A methionine at the very start of the target, a Roadblock/LAMTOR2 domain-containing protein from unclassified Theionarchaea, touches both chains of the starting antibody Fv. Every structure and binding outcome here is a prediction, with no measurement behind it.

Target: MLDVNRFLTKVPGVNGVFLMKNNRIVQSTFKKDVDILLKDLSLITEALKEKYGTVQKISMSGDRNLFFFYHKNMILGIEGDRTISLPLLNIQARVFFKKIDESNQ

Starting Fv: VH: QVQLVQSGAEVKKTGSSVKVSCKASGYTDDIYFIHWVRQAPGQALEWMGHFNPEKSTAKYNDKFKGRVTLTVDRSMSTAYMELSSLRSEDTAMYYCKTIVYNSEYWGQGTMVTVSS VL: DIVMTQSPDSLAVSLGERATINCKSSQSLLDSESDDNELTWYQQKPGQPPKLLIYWASTRASGVPDRFSGSGSGTDFTLTISSLQAEDVAVYYCQNNLKKPYTFGQGTKVEIK

In silico complex, binder last:
Amino acid sequence: MLDVNRFLTKVPGVNGVFLMKNNRIVQSTFKKDVDILLKDLSLITEALKEKYGTVQKISMSGDRNLFFFYHKNMILGIEGDRTISLPLLNIQARVFFKKIDESNQ
Amino acid sequence: QVQLVQSGAEVKKTGSSVKVSCKASGYTDDIYFIHWVRQAPGQALEWMGHFNPEKSTAKYNDKFKGRVTLTVDRSMSTAYMELSSLRSEDTAMYYCKTIVYNSEYWGQGTMVTVSS
Amino acid sequence: DIVMTQSPDSLAVSLGERATINCKSSQSLLDSESDDNELTWYQQKPGQPPKLLIYWASTRASGVPDRFSGSGSGTDFTLTISSLQAEDVAVYYCQNNLKKPYTFGQGTKVEIK
């Protein structure tokens, strides 16, 4: 069983989560702003891949904190406030992708 | 969206084998694990095993000890459960199910009746 | 194997009243890595496959009415139907999803009093 809503309860400070697979949103807690984020994310990801090759994680800090985790054909996008624990977020993202790879549920 | 359609009811003699099919349709992405669960009349549900299509491997409930074989034919989008050396205790409704993220989809069930 | 024990085996409840079903596992169902309780609740009506109600002990599946709720952790879990409806007459099962084999409870039959 895979549900991105788990991040809202497991990681304090998470305000929004989406999972994208094959360039399509398959789960999301976001209402409207996801389309804008996806457009900007696509541009940023393409530019970084051209320069650095494989991208595993992008972190952006400001008034809003944005985190993108890349795994195979998937992107896990997370919005958090300033209270977010990066070590906990990283653990939970790793656990999430591990469960997908094992297809436990 | 996702639908699982199982093969029809079977009547079998003790000592024989049965092979139940589970055809999947409506997938938008990758094929997911297929689980098999049975239920004897008036009894609780019993997990039999699952098949991992990505690794092409199965895991089984040891209760069945080599009598169960789970396979998938990807070209037909069909999973199979074969139960050998049938006993009267194997009389049950057999279900396939899959899990797609946070949703479950179940087949309609296949009644297998075993008599001597 | 993890043994799943439900109580009661059967339960009669008046329409609009609360139904409470307990499930106890012989081992903790808490996944220490994910911090999720791997406990699932199903509803099964005669002649139908089981329907997923609750996963991770307390998360409602899509399309499941708000009157269904799950609670508990570790080894002790509860399914609550806050206001029983006629369509809720069914057998309810809990299931261990932590360790293979993924064992089920014996079921609890809910009827209208």

Numbering is sequential along each chain, not by an antibody scheme. CDR-H3 meets target M1 and L2, while the acidic CDR-L1 faces target R6, K10, K98 and K99. Each variant is made from the parent sequence, the best design so far.

## Variant 1: VH 99 and 102

VH changes I to Y at position 99 and N to L at position 102. Both original residues touch target M1, and N102 shares a backbone hydrogen bond with target L2. Judged against the parent sequence, the predicted hold is far looser. No reliable pose emerges; crowding around target M1 is one possible cause.

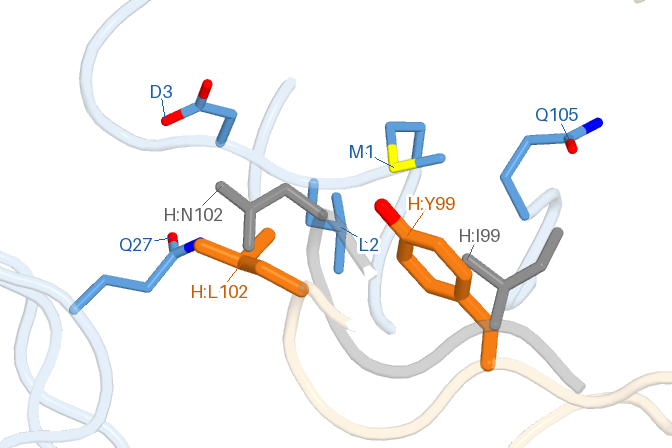
VH I to Y at position 99 and N to L at position 102, overlaid on the parent pose, with old side chains gray, new ones orange and target M1, L2 and Q27 blue. Throughout, dashed lines are the polar contacts of just the one model drawn; only those that persist from model to model count as bonds in the text.

## Variant 2: VL 31 and 35

VL changes D to G at position 31 and D to E at position 35. D31 pairs with target K99, and D35 has a backbone hydrogen bond to target K10. With both introduced, the predicted verdict is improvement, and this becomes the parent sequence. VL G31 has no lasting contact, while E35 keeps the bond. Glycine may let the loop settle, since VL D36 now also reaches target K99.

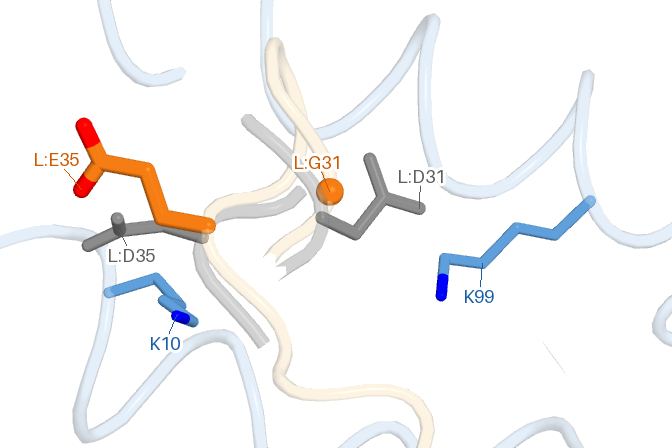
VL D to G at position 31 and D to E at position 35, with target K10 and K99.

## Variant 3: VH 101, VL 36

VH changes Y to L at position 101, and VL D to Y at position 36. The tyrosine lies against target L2, L19, V26 and Q27; the aspartate forms salt bridges with target R6, K10 and K99. The computed binding call is a large loss. No dependable pose remains, plausibly because aromatic packing and charge pairing disappear together.

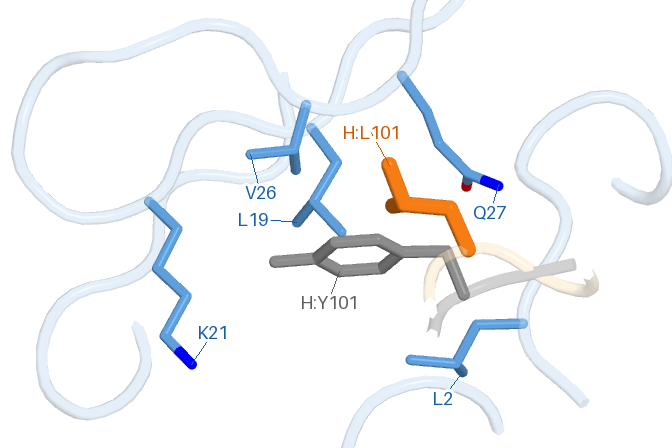
VH Y to L at position 101, overlaid on the parent pose beside target L2, L19 and V26.

## Variant 4: VH 53, VL 35

VH changes P to L at position 53, and VL E to G at position 35. The proline has no stable target contact; the glutamate has the backbone bond to target K10. The modelled hold is firmer, and both changes carry forward. VL G35 keeps that bond, suggesting the side chain is dispensable. VH L53 makes no steady contact, but VH Y27 now engages target R24 and VH D29 target K21, perhaps through loop rearrangement.

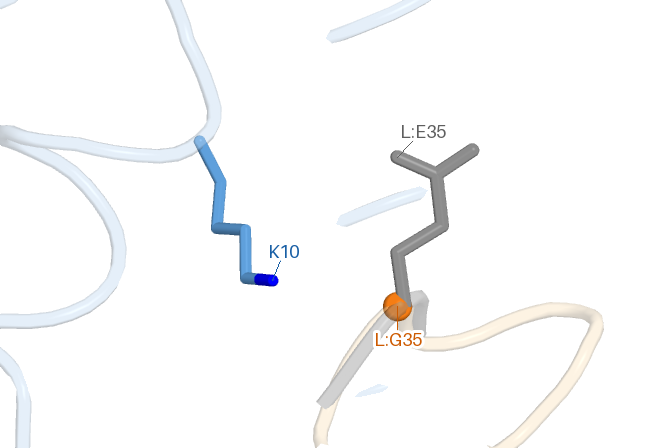
VL E to G at position 35, with target K10.

## Variant 5: VH 101, VL 97

VH changes Y to V at position 101, and VL N to K at position 97. The tyrosine covers the patch around target L19, while the asparagine grazes target N104. The predicted verdict is severe impairment. The complex has no trustworthy pose, and valine may be too short to cover that patch.

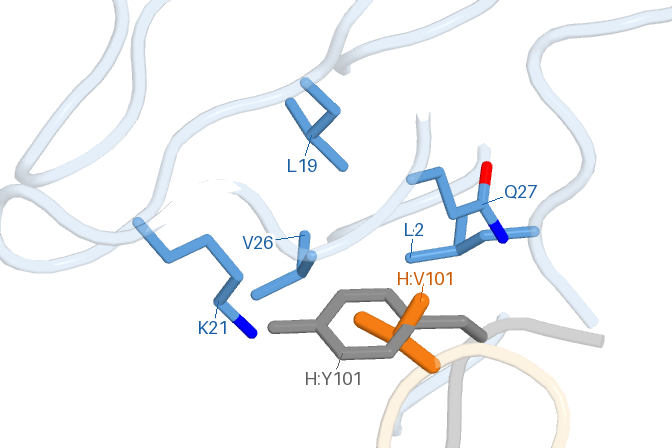
VH Y to V at position 101, with target L2, L19 and V26.

## Variant 6: VH 102, VL 34

VH changes N to Q at position 102, and VL S to E at position 34. The old residues make backbone hydrogen bonds to target L2 and R6, respectively. The computed call is a large loss. VH Q102 still touches target M1 and bonds to Q27; VL E34 reaches target K10, V95 and K99. Both original backbone bonds vanish, and the new contacts apparently cannot compensate.

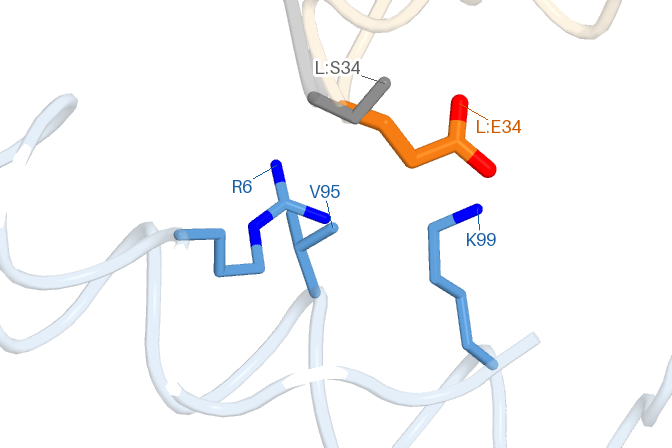
VL S to E at position 34, with target R6, V95 and K99.

## Variant 7: VH 30 and 102

VH changes D to W at position 30 and N to Y at position 102. D30 pairs with target K21 and R24, and N102 sits against target M1 and L2. The expected hold is much looser than the parent's. No clear pose forms; lost salt bridges and added bulk could each contribute.

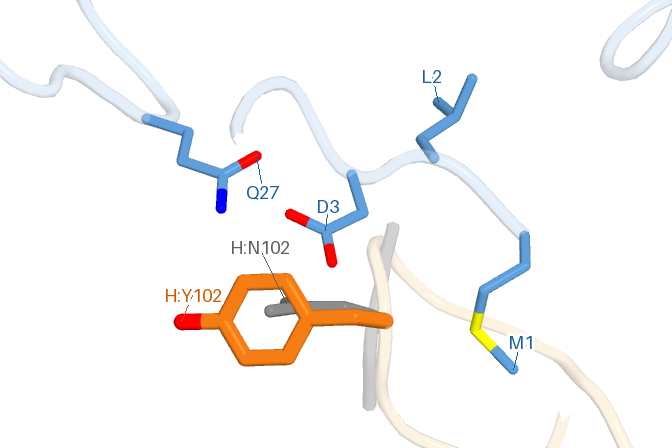
VH N to Y at position 102, with target M1, L2, D3 and Q27.

## Variant 8: VH 102, VL 36

VH changes N to W at position 102, beside target M1 and L2. VL changes D to S at position 36, which bridges target R6, K10 and K99. The predicted verdict is severe impairment. Placement is uncertain, but tryptophan probably crowds the target's N-terminus, and serine cannot balance the basic cluster.

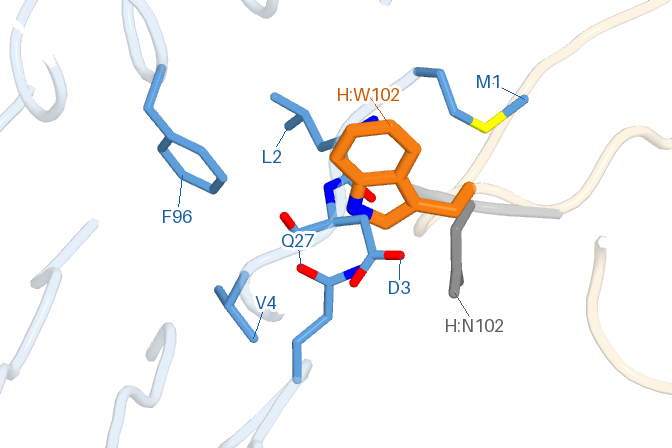
VH N to W at position 102, overlaid on the parent pose near target M1, L2, V4 and F96.

## Variant 9: VH 32 and 99

VH changes Y to E at position 32 and I to V at position 99. Y32 hydrogen-bonds to target K21 and rests on I100; I99 touches target M1 and Q105. The computed binding call is a loss. VH E32 only brushes the tyrosine's partners, and V99 keeps just target M1. VH D29 also releases target K21, and VH F33 target E102, suggesting an unsettled CDR-H1.

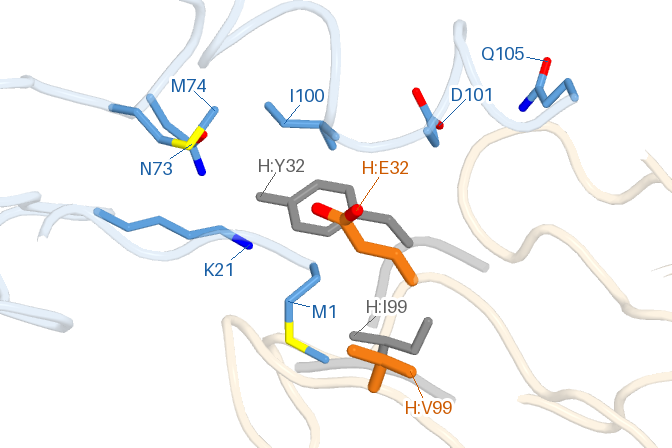
VH Y to E at position 32 and I to V at position 99, with target M1, K21, I100 and Q105.

## Variant 10: VH 52 and 103

VH changes N to Y at position 52 and S to G at position 103. The old residues skim target D101 and M1, respectively. The predicted hold is neither firmer nor looser, so the parent sequence stays. Both positions remain peripheral, with VH Y52 also grazing target K72. VH Y27 loses target R24 and VH F33 loses target E102, at little apparent cost.

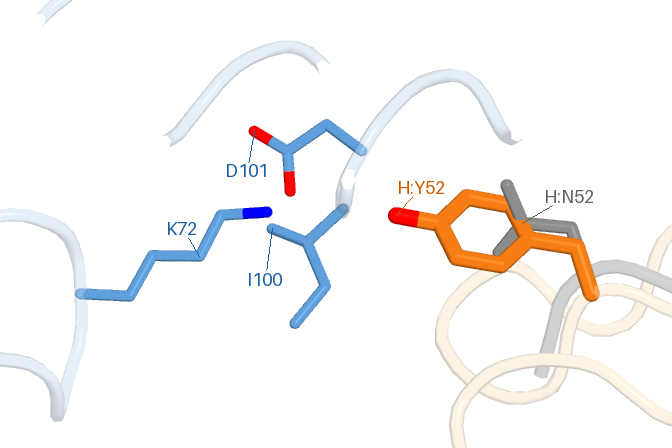
VH N to Y at position 52, with target K72, I100 and D101.

## Variant 11: VH 101 and 102

VH changes Y to H at position 101 and N to K at position 102. Both old residues bond backbone to backbone with target L2. With these introduced, the modelled verdict is severe impairment. No credible pose results. A smaller polar ring may suit the hydrophobic patch poorly, and lysine may be too long beside target M1.

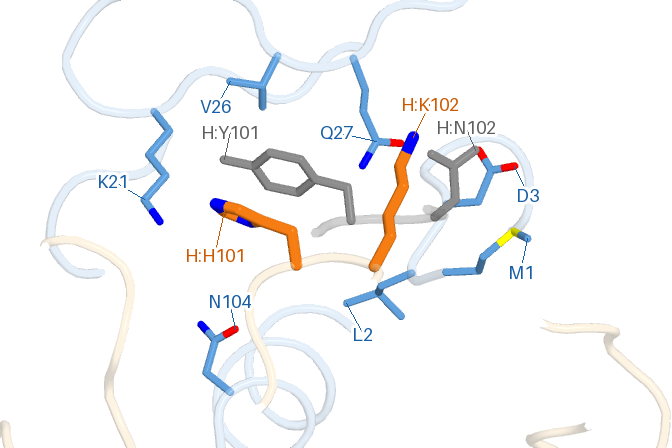
VH Y to H at position 101 and N to K at position 102, with target M1, L2, V26 and Q27.

## Variant 12: VH 101, VL 100

VH changes Y to S at position 101, and VL K to I at position 100. The tyrosine covers target L2, L19 and V26; the lysine hydrogen-bonds to target S103. The predicted call is a large loss. The pose is unresolved, and serine, like the earlier replacements, presumably lacks tyrosine's broad packing surface.

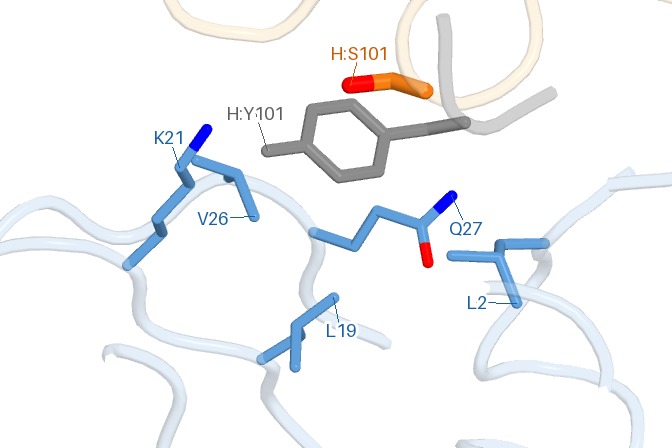
VH Y to S at position 101, overlaid on the parent pose beside target L2, L19 and V26.

## Variant 13: VH 99, VL 97

VH changes I to V at position 99, and VL N to V at position 97. The isoleucine contacts target M1 and Q105, while the asparagine just reaches target N104. The computed hold is firmer, making this the parent sequence. VH V99 touches target M1 and N104, with a backbone hydrogen bond to the latter, and VL V97 meets target Q105. The valines may jointly accommodate the target's tail; variant 9 shows that VH V99 does not guarantee a gain.

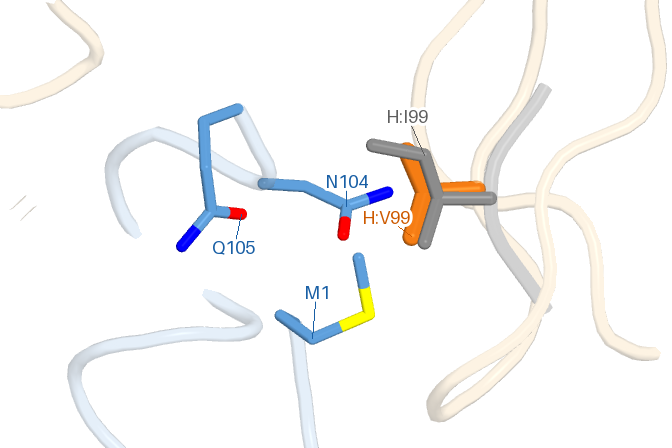
VH I to V at position 99, with target M1, N104 and Q105.

## Variant 14: VH 27, VL 55

VH changes Y to F at position 27, and VL Y to G at position 55. The first tyrosine bonds to target R24; the second, a framework residue, touches target M1 and bonds to D3. The predicted verdict is severe impairment. No reliable pose survives, possibly because glycine removes a wall beside target M1.

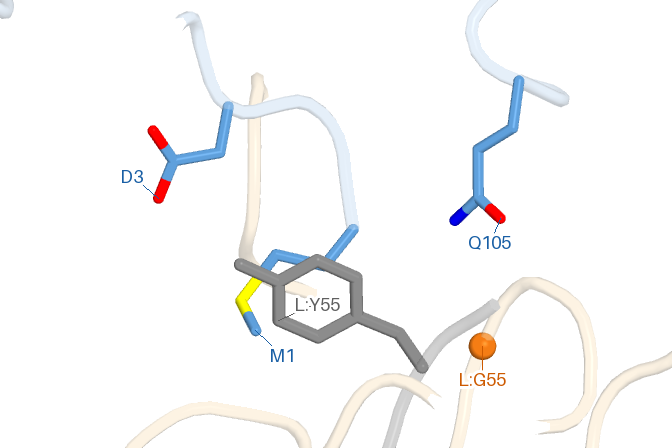
VL Y to G at position 55, with target M1, D3 and Q105.

## Variant 15: VH 32, VL 55

VH changes Y to F at position 32, which contacts target K21 and I100. VL changes Y to H at position 55, which contacts target M1 and D3. The computed call is a large loss. VL H55 keeps both contacts, but VH F32, lacking a hydroxyl, retains only target I100. VH N102 shifts its packing from target M1 to D3, and VL S34 releases target R6, so the cost may be spread across the interface.

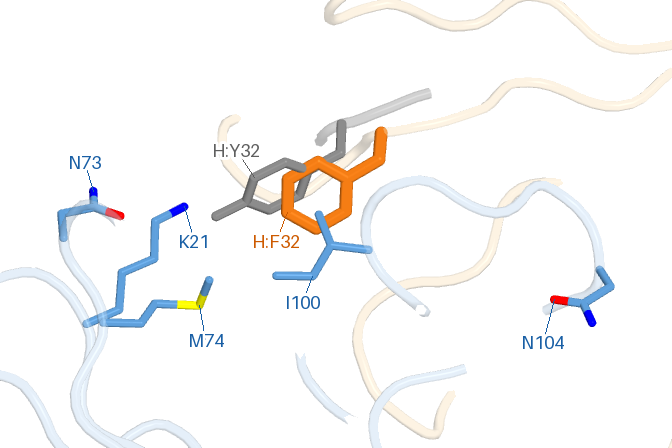
VH Y to F at position 32, with target K21, M74 and I100.

## Variant 16: VH 29, VL 36

VH changes D to Y at position 29, which has a backbone bond to target K21. VL changes D to Y at position 36, the partner of target R6, K10 and K99. The predicted hold is far looser than the parent's. No convincing pose appears, as in every variant that removes this VL charge, although none removes it alone.

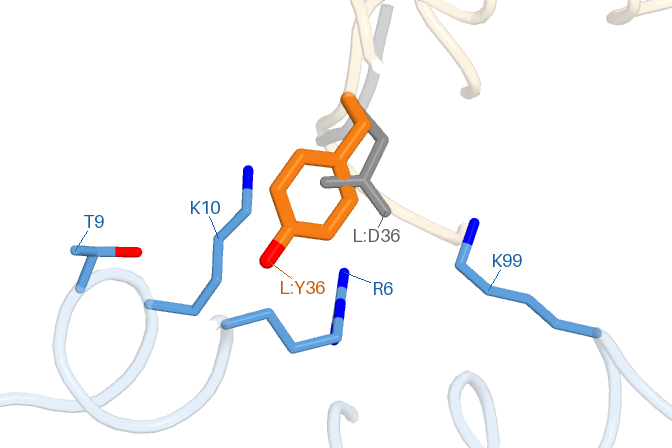
VL D to Y at position 36, overlaid on the parent pose near target R6, K10 and K99.

## Resulting design

Variant 13 is the best overall, predicted to bind far better than the start, with moderate confidence in its interface. It carries VH L53 and V99, and VL G31, G35 and V97.

Final Fv: VH: QVQLVQSGAEVKKTGSSVKVSCKASGYTDDIYFIHWVRQAPGQALEWMGHFNLEKSTAKYNDKFKGRVTLTVDRSMSTAYMELSSLRSEDTAMYYCKTVVYNSEYWGQGTMVTVSS VL: DIVMTQSPDSLAVSLGERATINCKSSQSLLGSESGDNELTWYQQKPGQPPKLLIYWASTRASGVPDRFSGSGSGTDFTLTISSLQAEDVAVYYCQNVLKKPYTFGQGTKVEIK

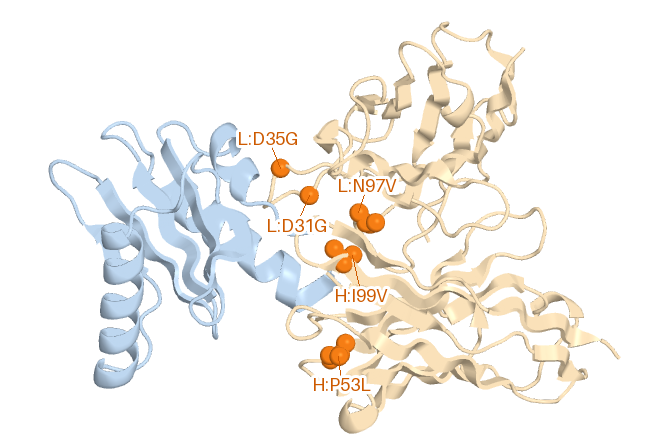
The final complex, with the target pale blue, the Fv pale orange and side chains that differ from the start as orange spheres.

## What the predictions favor

Because the changes come in pairs, preferences at single positions are inferences. Around target M1 and L2, the predictions favor a broad tyrosine at VH 101, a compact asparagine at VH 102, their backbone bonds, and aromatic cover from VL Y55 and W56. The target's basic residues suit acidic partners, especially VL D36, supported by VL E33 and E38 and VH D30. VH Y32 supplies both a ring for target I100 and a hydroxyl for K21.

Small side chains fit elsewhere: glycines at VL 31 and 35, and valines at VH 99 and VL 97 against the target's tail. The predictions argue against shrinking VH 101, enlarging VH 102, neutralizing VL 36, replacing the tyrosines at VH 32 and VL 55, or trading backbone bonds for extra side-chain contacts.